Biochemist: The target is human spectrin beta chain, non-erythrocytic 5 (SPTBN5): TPTMEGSLEFKQHLLPGGRQPSSSSWDSCRGNLQGSSLSLFLDERMAAEKVASIALLDLTGARCERLRGRHGRKHTFSLRLTSGAEILFAAPSEEQAESWWRALGSTAA

The starting nanobody, numbered sequentially along its chain, is: DVQLVESGGGLVQPGGSLRLSCAASGFIFRTYAVGWFRQAPGKEREFIGGISLRGGTTFYAVSVKGRFTISRDNSKNTLYLQMNSLRPEDTAVYYCAAKTGFSYDLPSDYDYWGQGTLVTVSS

The two are predicted to dock like this:
Amino acid sequence: TPTMEGSLEFKQHLLPGGRQPSSSSWDSCRGNLQGSSLSLFLDERMAAEKVASIALLDLTGARCERLRGRHGRKHTFSLRLTSGAEILFAAPSEEQAESWWRALGSTAA
Amino acid sequence: DVQLVESGGGLVQPGGSLRLSCAASGFIFRTYAVGWFRQAPGKEREFIGGISLRGGTTFYAVSVKGRFTISRDNSKNTLYLQMNSLRPEDTAVYYCAAKTGFSYDLPSDYDYWGQGTLVTVSS
Repeated sequence: TPTMEGSLEFKQHLLPGGRQPSSSSWDSCRGNLQGSSLSLFLDERMAAEKVASIALLDLTGARCERLRGRHGRKHTFSLRLTSGAEILFAAPSEEQAESWWRALGSTAA
Repeated sequence: DVQLVESGGGLVQPGGSLRLSCAASGFIFRTYAVGWFRQAPGKEREFIGGISLRGGTTFYAVSVKGRFTISRDNSKNTLYLQMNSLRPEDTAVYYCAAKTGFSYDLPSDYDYWGQGTLVTVSS
């Protein structure tokens, strides 16, 4: 059973090494937090079947920060990986963003 | 069973244009980030550009930024590279590759590779 799962939007803010992408926009996914890993899936069906993940993020040493209404979305938080990559996330509600932030911060610490 | 097949390479004059295609099969293309790499004779493989699963993120090598455009059509399982203002130093075998995740320019992170298509830019 995952520690947390649900719909998220995400945006790649920084690539590994802290490099900026040439362009970046928001995209949709289904997030699944289990152990120290955050898996992102294209949709709910793939998440339920745990197939064809679009990303698997190791949270060891990662930092999670609430951003609240930045980058064109309301319920946002960021995830900074030790690689230097930074991914922004937006949840459907403030309550869900808070839950994600707490779960991710607890796992990363 | 997994295949990435590049096409569209050939001989072109400096200043000219080419459009490369990469046809994908045997895997769920729309869940993969995809990229283009090139390798000139005697040189290491060089990252050209990458594009996320639905095109929301792109990243280009400095050497091609502004001249090359990467795009994808998930309904056709196809990746494209539009190359404009070609120079002799763009001569190389061009490879398409696919991976999951949020990095683009590390060849070791890519799961699947095409066999390449030759582009020769010569006067």

Structural biologist: The complexes are models, and the binding outcomes are predicted from them rather than measured.

Biochemist: Binder Arg30, in CDR1, touches target Leu42 near the like-charged target Arg45. Where does p.Arg30Lys stand relative to the start?

Structural biologist: About level in predicted binding, so the start remains the incumbent. Lysine keeps the contact with target Leu42, and its charge is no longer close to target Arg45, which apparently gains little.

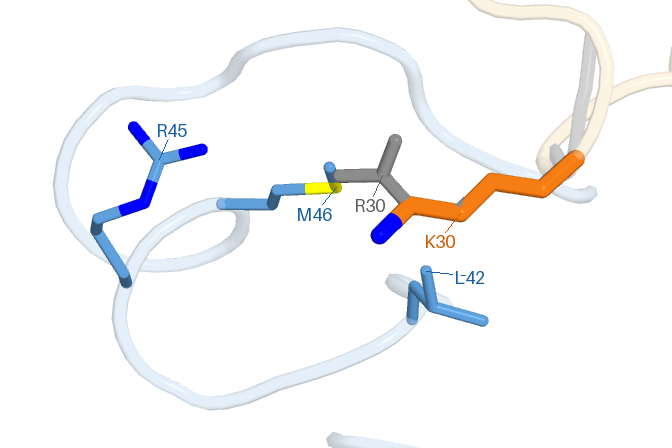
The p.Arg30Lys site, with the old side chain gray, the new one orange, and target Leu42, Arg45 and Met46 blue. Dashes in these pictures mark polar contacts in a single prediction; the description keeps to bonds found in a majority of the models.

Biochemist: In CDR3, Asp105 forms a salt bridge with target Arg19. Would you expect p.Asp105Glu to help engagement?

Structural biologist: Yes, it should help, and this candidate becomes the incumbent. The bridge persists, and binder Arg54 gains contact with target Leu42. Glutamate's extra methylene may let the charges pair more comfortably.

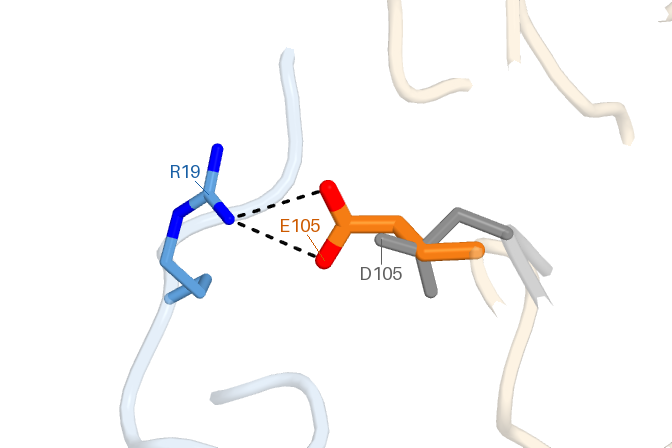
The p.Asp105Glu substitution beside target Arg19.

Biochemist: Thr57 in CDR2 hydrogen-bonds to target Ser24, and Tyr104 in CDR3 rests against target Leu15. Does p.Thr57Leu/p.Tyr104Glu strengthen binding?

Structural biologist: No, predicted binding gets far weaker, and the candidate cannot be placed reliably. Leucine lacks the bonding hydroxyl, and glutamate would put charge against a hydrophobic residue. Either could be responsible.

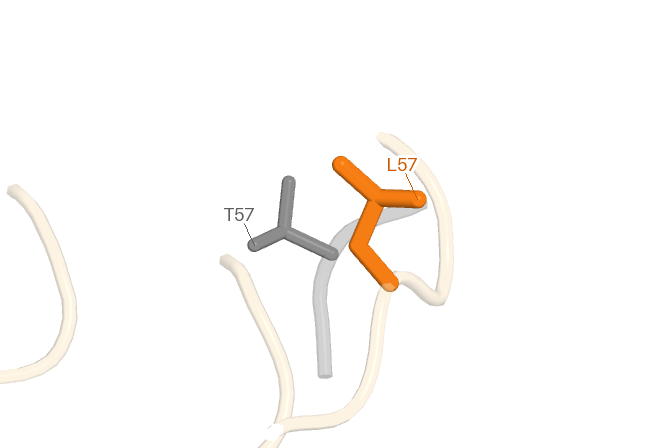
The p.Thr57Leu site, with the old binder overlaid on the new pose.

Biochemist: Binder Arg30 touches target Leu42, while Gly56 in CDR2 makes backbone hydrogen bonds with target Ser25. Should I prioritize p.Arg30Met/p.Gly56Thr?

Structural biologist: There is no particular reason to; computed binding is about unchanged, and the incumbent stays. Those contacts survive, and threonine adds packing and a hydrogen bond to target Asp27. Lost contacts elsewhere, including binder Thr100 with target Ile54, may offset that.

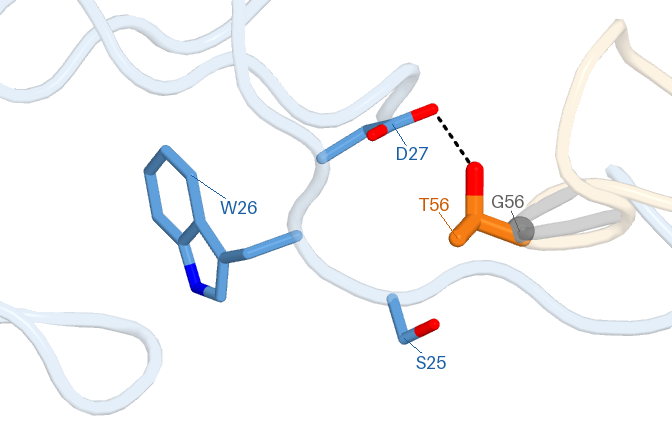
The p.Gly56Thr substitution with target Ser25, Trp26 and Asp27.

Biochemist: Binder Phe59, in CDR2, and Tyr104 both lean on target Leu15. Is p.Phe59Tyr/p.Tyr104Trp tolerated without loss of affinity?

Structural biologist: Yes, and predicted affinity even improves, so both carry forward. The rings still meet target Leu15, while the new tyrosine hydrogen-bonds to target Arg19 and the tryptophan to target Gln12. Adding polar bonds while preserving packing probably helps, though neither substitution can be credited alone.

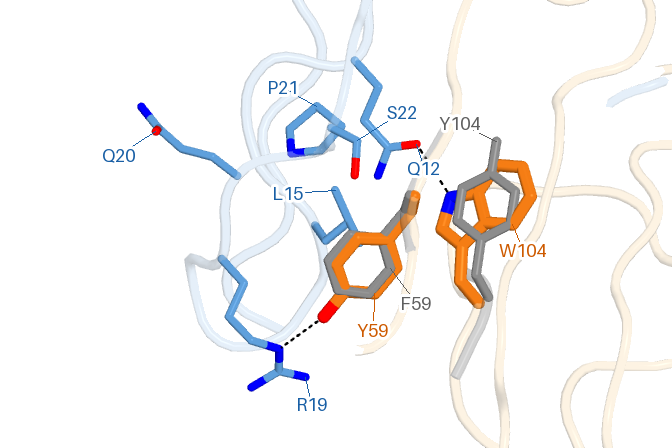
The p.Phe59Tyr/p.Tyr104Trp pair among target residues including Gln12, Leu15 and Arg19.

Biochemist: Thr31 in CDR1 contacts target Leu42, Met46, Ala52 and Ile54, and Gly101 in CDR3 pairs its backbone with target Ile54. Where does p.Thr31Gly/p.Gly101Leu stand against the incumbent?

Structural biologist: Far behind in the predictions, with no trustworthy binding geometry. Removing threonine's side chain may cost packing, while leucine may crowd the backbone pairing that glycine allows.

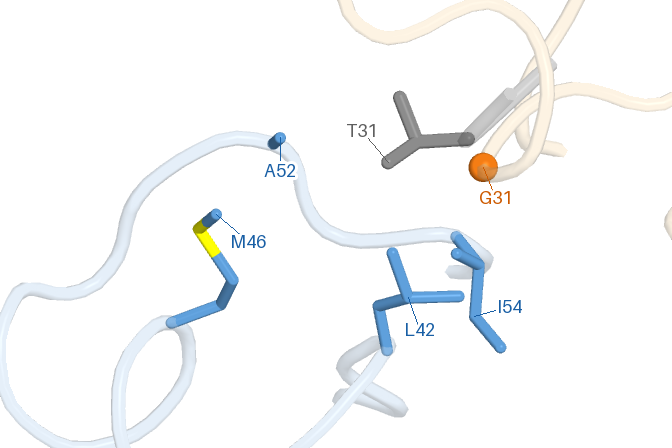
The p.Thr31Gly site with target Leu42, Met46, Ala52 and Ile54.

Biochemist: Phe102 in CDR3 nestles among target Phe10, Gln12, Leu40, Ala55, Leu57 and Ile87. Would you expect p.Phe102Asn to help?

Structural biologist: No, it should hinder engagement severely, and the modelled placement becomes uncertain. Small, polar asparagine probably cannot replace an aromatic ring in this largely hydrophobic pocket.

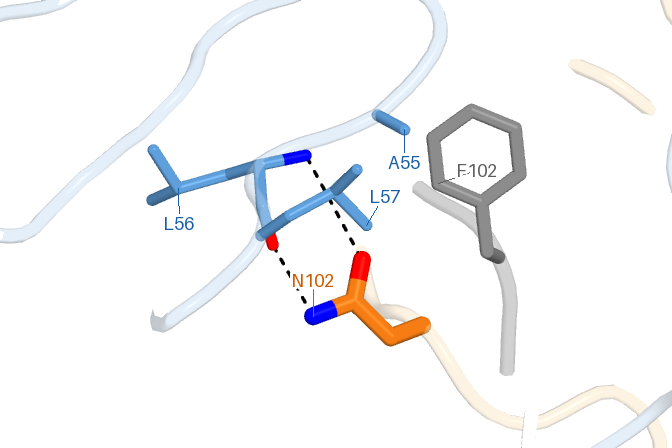
The p.Phe102Asn site near target Ala55, Leu56 and Leu57, with the old binder superimposed on the new pose.

Biochemist: Binder Arg30 and Thr31 share target Leu42, and the threonine also reaches target Met46, Ala52 and Ile54. Does p.Arg30Met/p.Thr31His strengthen binding?

Structural biologist: No, modelled binding stays about the same, so neither is kept. Both still touch target Leu42. Histidine retains target Met46, trades target Ile54 for Val51, and hydrogen-bonds to the backbone of target Ala52. Binder Ile28 loses target Met46, so gains and losses may cancel.

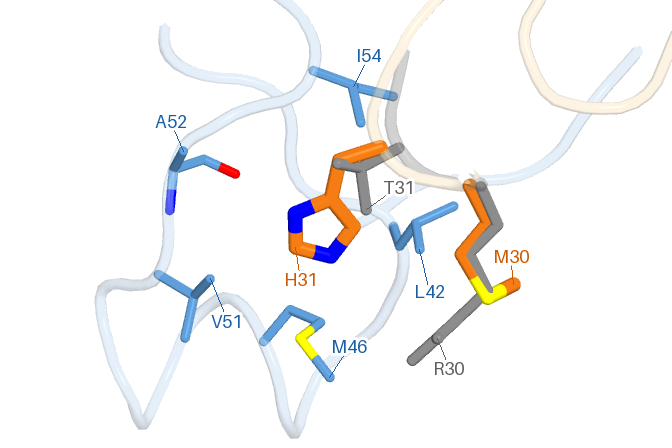
The p.Arg30Met/p.Thr31His pair with target Leu42, Met46, Val51, Ala52 and Ile54.

Biochemist: Arg54 in CDR2 forms a salt bridge with target Asp27, bonds to the backbone of target Ser28 and touches target Leu42. Binder Trp104 engages target Gln12 and Leu15. Should I prioritize p.Arg54Tyr/p.Trp104Tyr?

Structural biologist: No, deprioritize it; predicted binding falls sharply. Binder Tyr54 lies against target Phe10, Asp27, Leu42 and Ile54, but the salt bridge and backbone bond disappear. Since binder Tyr104 keeps tryptophan's partners, I suspect the missing arginine, although the pair leaves that unproven.

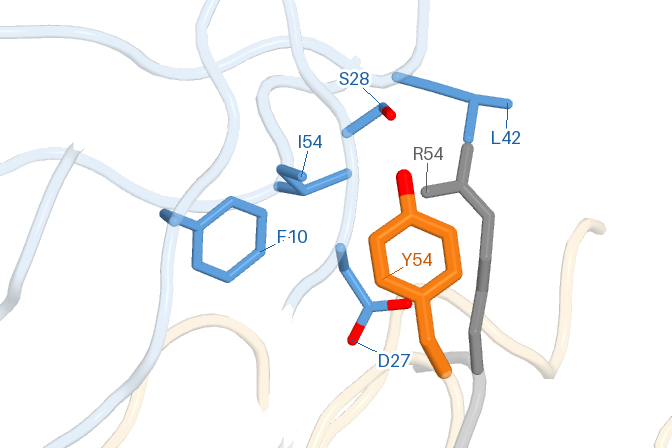
The p.Arg54Tyr substitution with target Phe10, Asp27, Ser28, Leu42 and Ile54.

Biochemist: Binder Thr31 meets target Leu42, Met46, Ala52 and Ile54, and Leu53 in CDR2 also touches that isoleucine. Is p.Thr31Ser/p.Leu53Ile tolerated?

Structural biologist: Yes, and computed affinity improves, making this the incumbent. Serine keeps only target Ala52, while the new isoleucine touches target Asp27 as well as Ile54. Binder Ile28 gains target Ala52, and binder Arg54 bonds to the backbone of target Leu42. Together the substitutions may let both loops settle better.

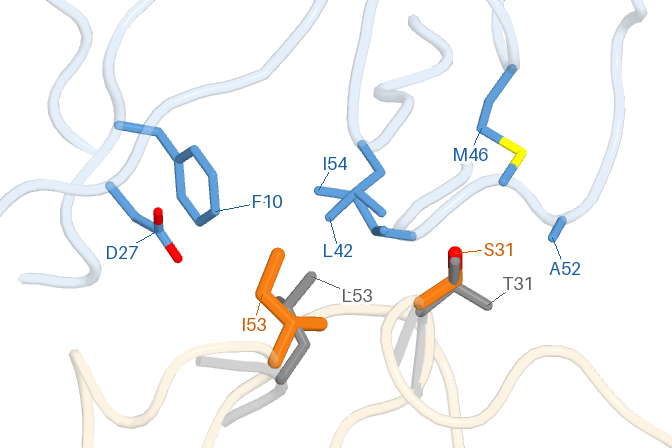
The p.Thr31Ser/p.Leu53Ile pair among target residues including Asp27, Leu42, Ala52 and Ile54.

Biochemist: Binder Arg30 still sits against target Leu42, near target Arg45. Where does p.Arg30Leu stand?

Structural biologist: Far behind the incumbent in predicted binding, without a dependable pose. The contacts don't explain this: earlier candidates tolerate lysine or uncharged methionine here, so lost charge alone is an unlikely cause.

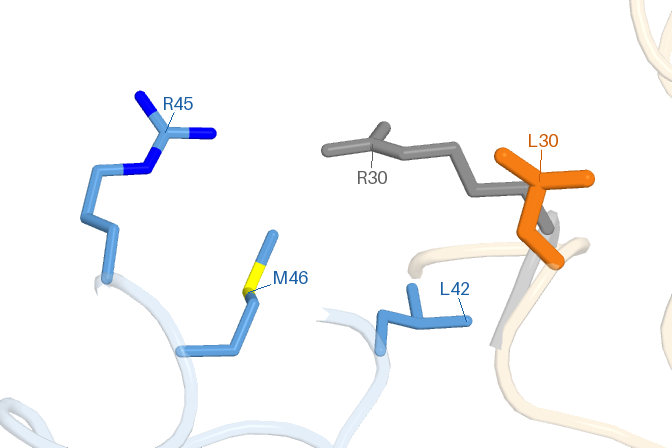
The p.Arg30Leu site with target Leu42, Arg45 and Met46.

Biochemist: Binder Ser31 touches target Ala52, and binder Ile53 touches target Asp27 and Ile54. Would you expect p.Ser31Val/p.Ile53Ala to help?

Structural biologist: No, it should hinder engagement greatly. Valine reaches target Leu42 and Ile54, but alanine only grazes the latter. Binder Arg54 also loses its salt bridge to target Asp27 and its bond to target Ser28, suggesting that the incumbent's pair helps position it.

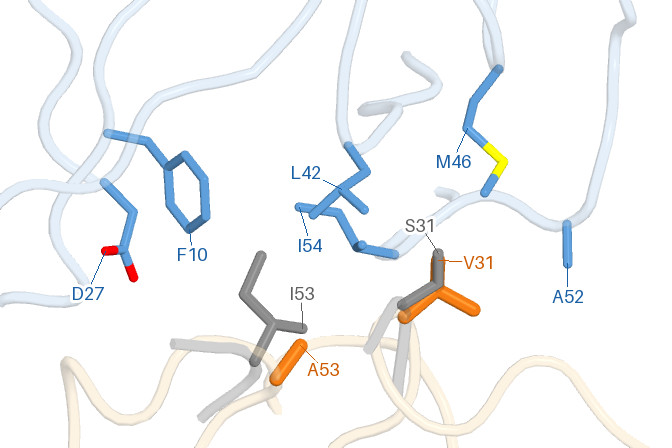
The p.Ser31Val/p.Ile53Ala pair among target residues including Asp27, Leu42, Ala52 and Ile54.

Biochemist: Binder Ser31 rests on target Ala52, while binder Trp104 bonds to target Gln12 and contacts target Leu15. Does p.Ser31Trp/p.Trp104Val strengthen binding?

Structural biologist: No, binding is predicted to be much weaker, and no convincing complex emerges. Tryptophan may be too bulky for serine's place, and valine offers neither a ring nor a side-chain hydrogen bond. Their effects can't be separated.

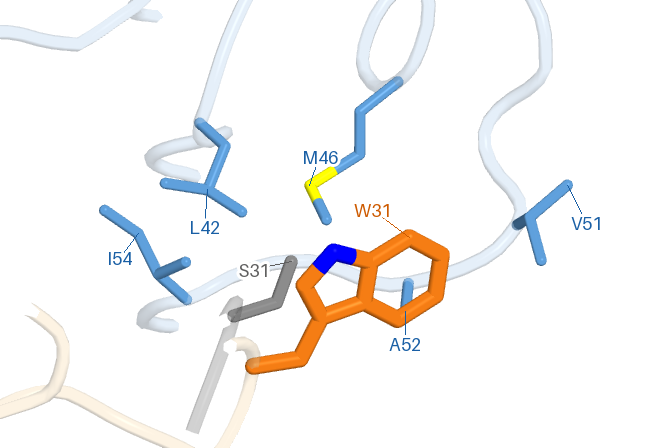
The p.Ser31Trp site with target Leu42, Met46, Val51, Ala52 and Ile54.

Biochemist: Binder Tyr59 lies against target Leu15. Should I prioritize p.Tyr59Gln?

Structural biologist: No, expected binding falls steeply, and the binder's position is uncertain. Phenylalanine and tyrosine both serve here, and the incumbent's model no longer shows tyrosine bonding to target Arg19, so the ring probably matters most.

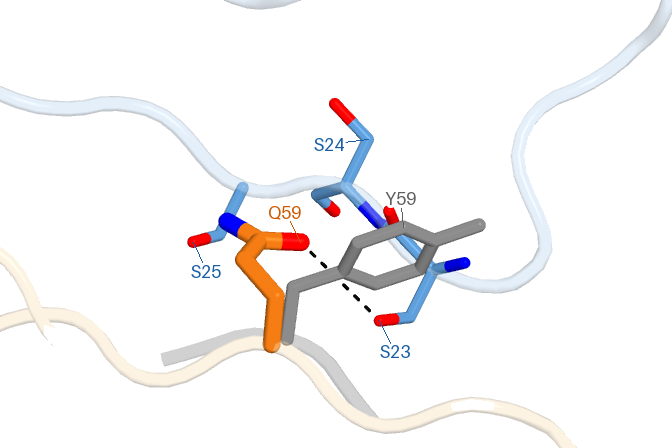
The p.Tyr59Gln site near target Ser23, Ser24 and Ser25, with the old binder overlaid on the new pose.

Biochemist: Which candidate ranks best overall?

Structural biologist: The one carrying p.Thr31Ser/p.Leu53Ile/p.Phe59Tyr/p.Tyr104Trp/p.Asp105Glu. It is predicted to bind far better than the start, with a confidently modelled interface: DVQLVESGGGLVQPGGSLRLSCAASGFIFRSYAVGWFRQAPGKEREFIGGISIRGGTTYYAVSVKGRFTISRDNSKNTLYLQMNSLRPEDTAVYYCAAKTGFSWELPSDYDYWGQGTLVTVSS

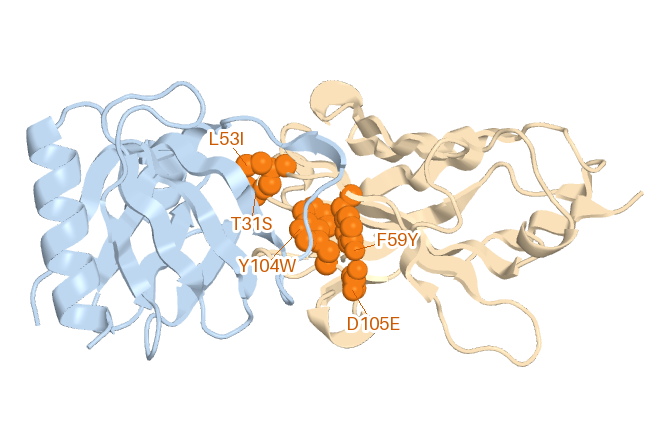
The whole final complex, with the target pale blue, the binder pale orange and side chains differing from the start as orange spheres.

Biochemist: What does this target want from a binder?

Structural biologist: The predictions favor aromatic anchors: binder Phe102 in the hydrophobic pocket, and binder Tyr59 and Trp104 against target Leu15. They favor complementary charges too, with binder Glu105 facing target Arg19 and binder Arg54 facing target Asp27. Binder Gly56, Thr58 and Gly101 supply backbone pairing, binder Thr57 offers a hydroxyl to target Ser24, and a small residue with a branched one, Ser31 with Ile53, suits the binder's first two loops.

They argue against swapping the rings at binder positions 59 and 102 for polar amides, and against leucine at 30. Less certainly, because the substitutions come in pairs, they discourage losing the binder's arginine at 54, hydroxyl at 57 or ring at 104, shrinking 53, enlarging 101, or placing glycine, valine or tryptophan at 31.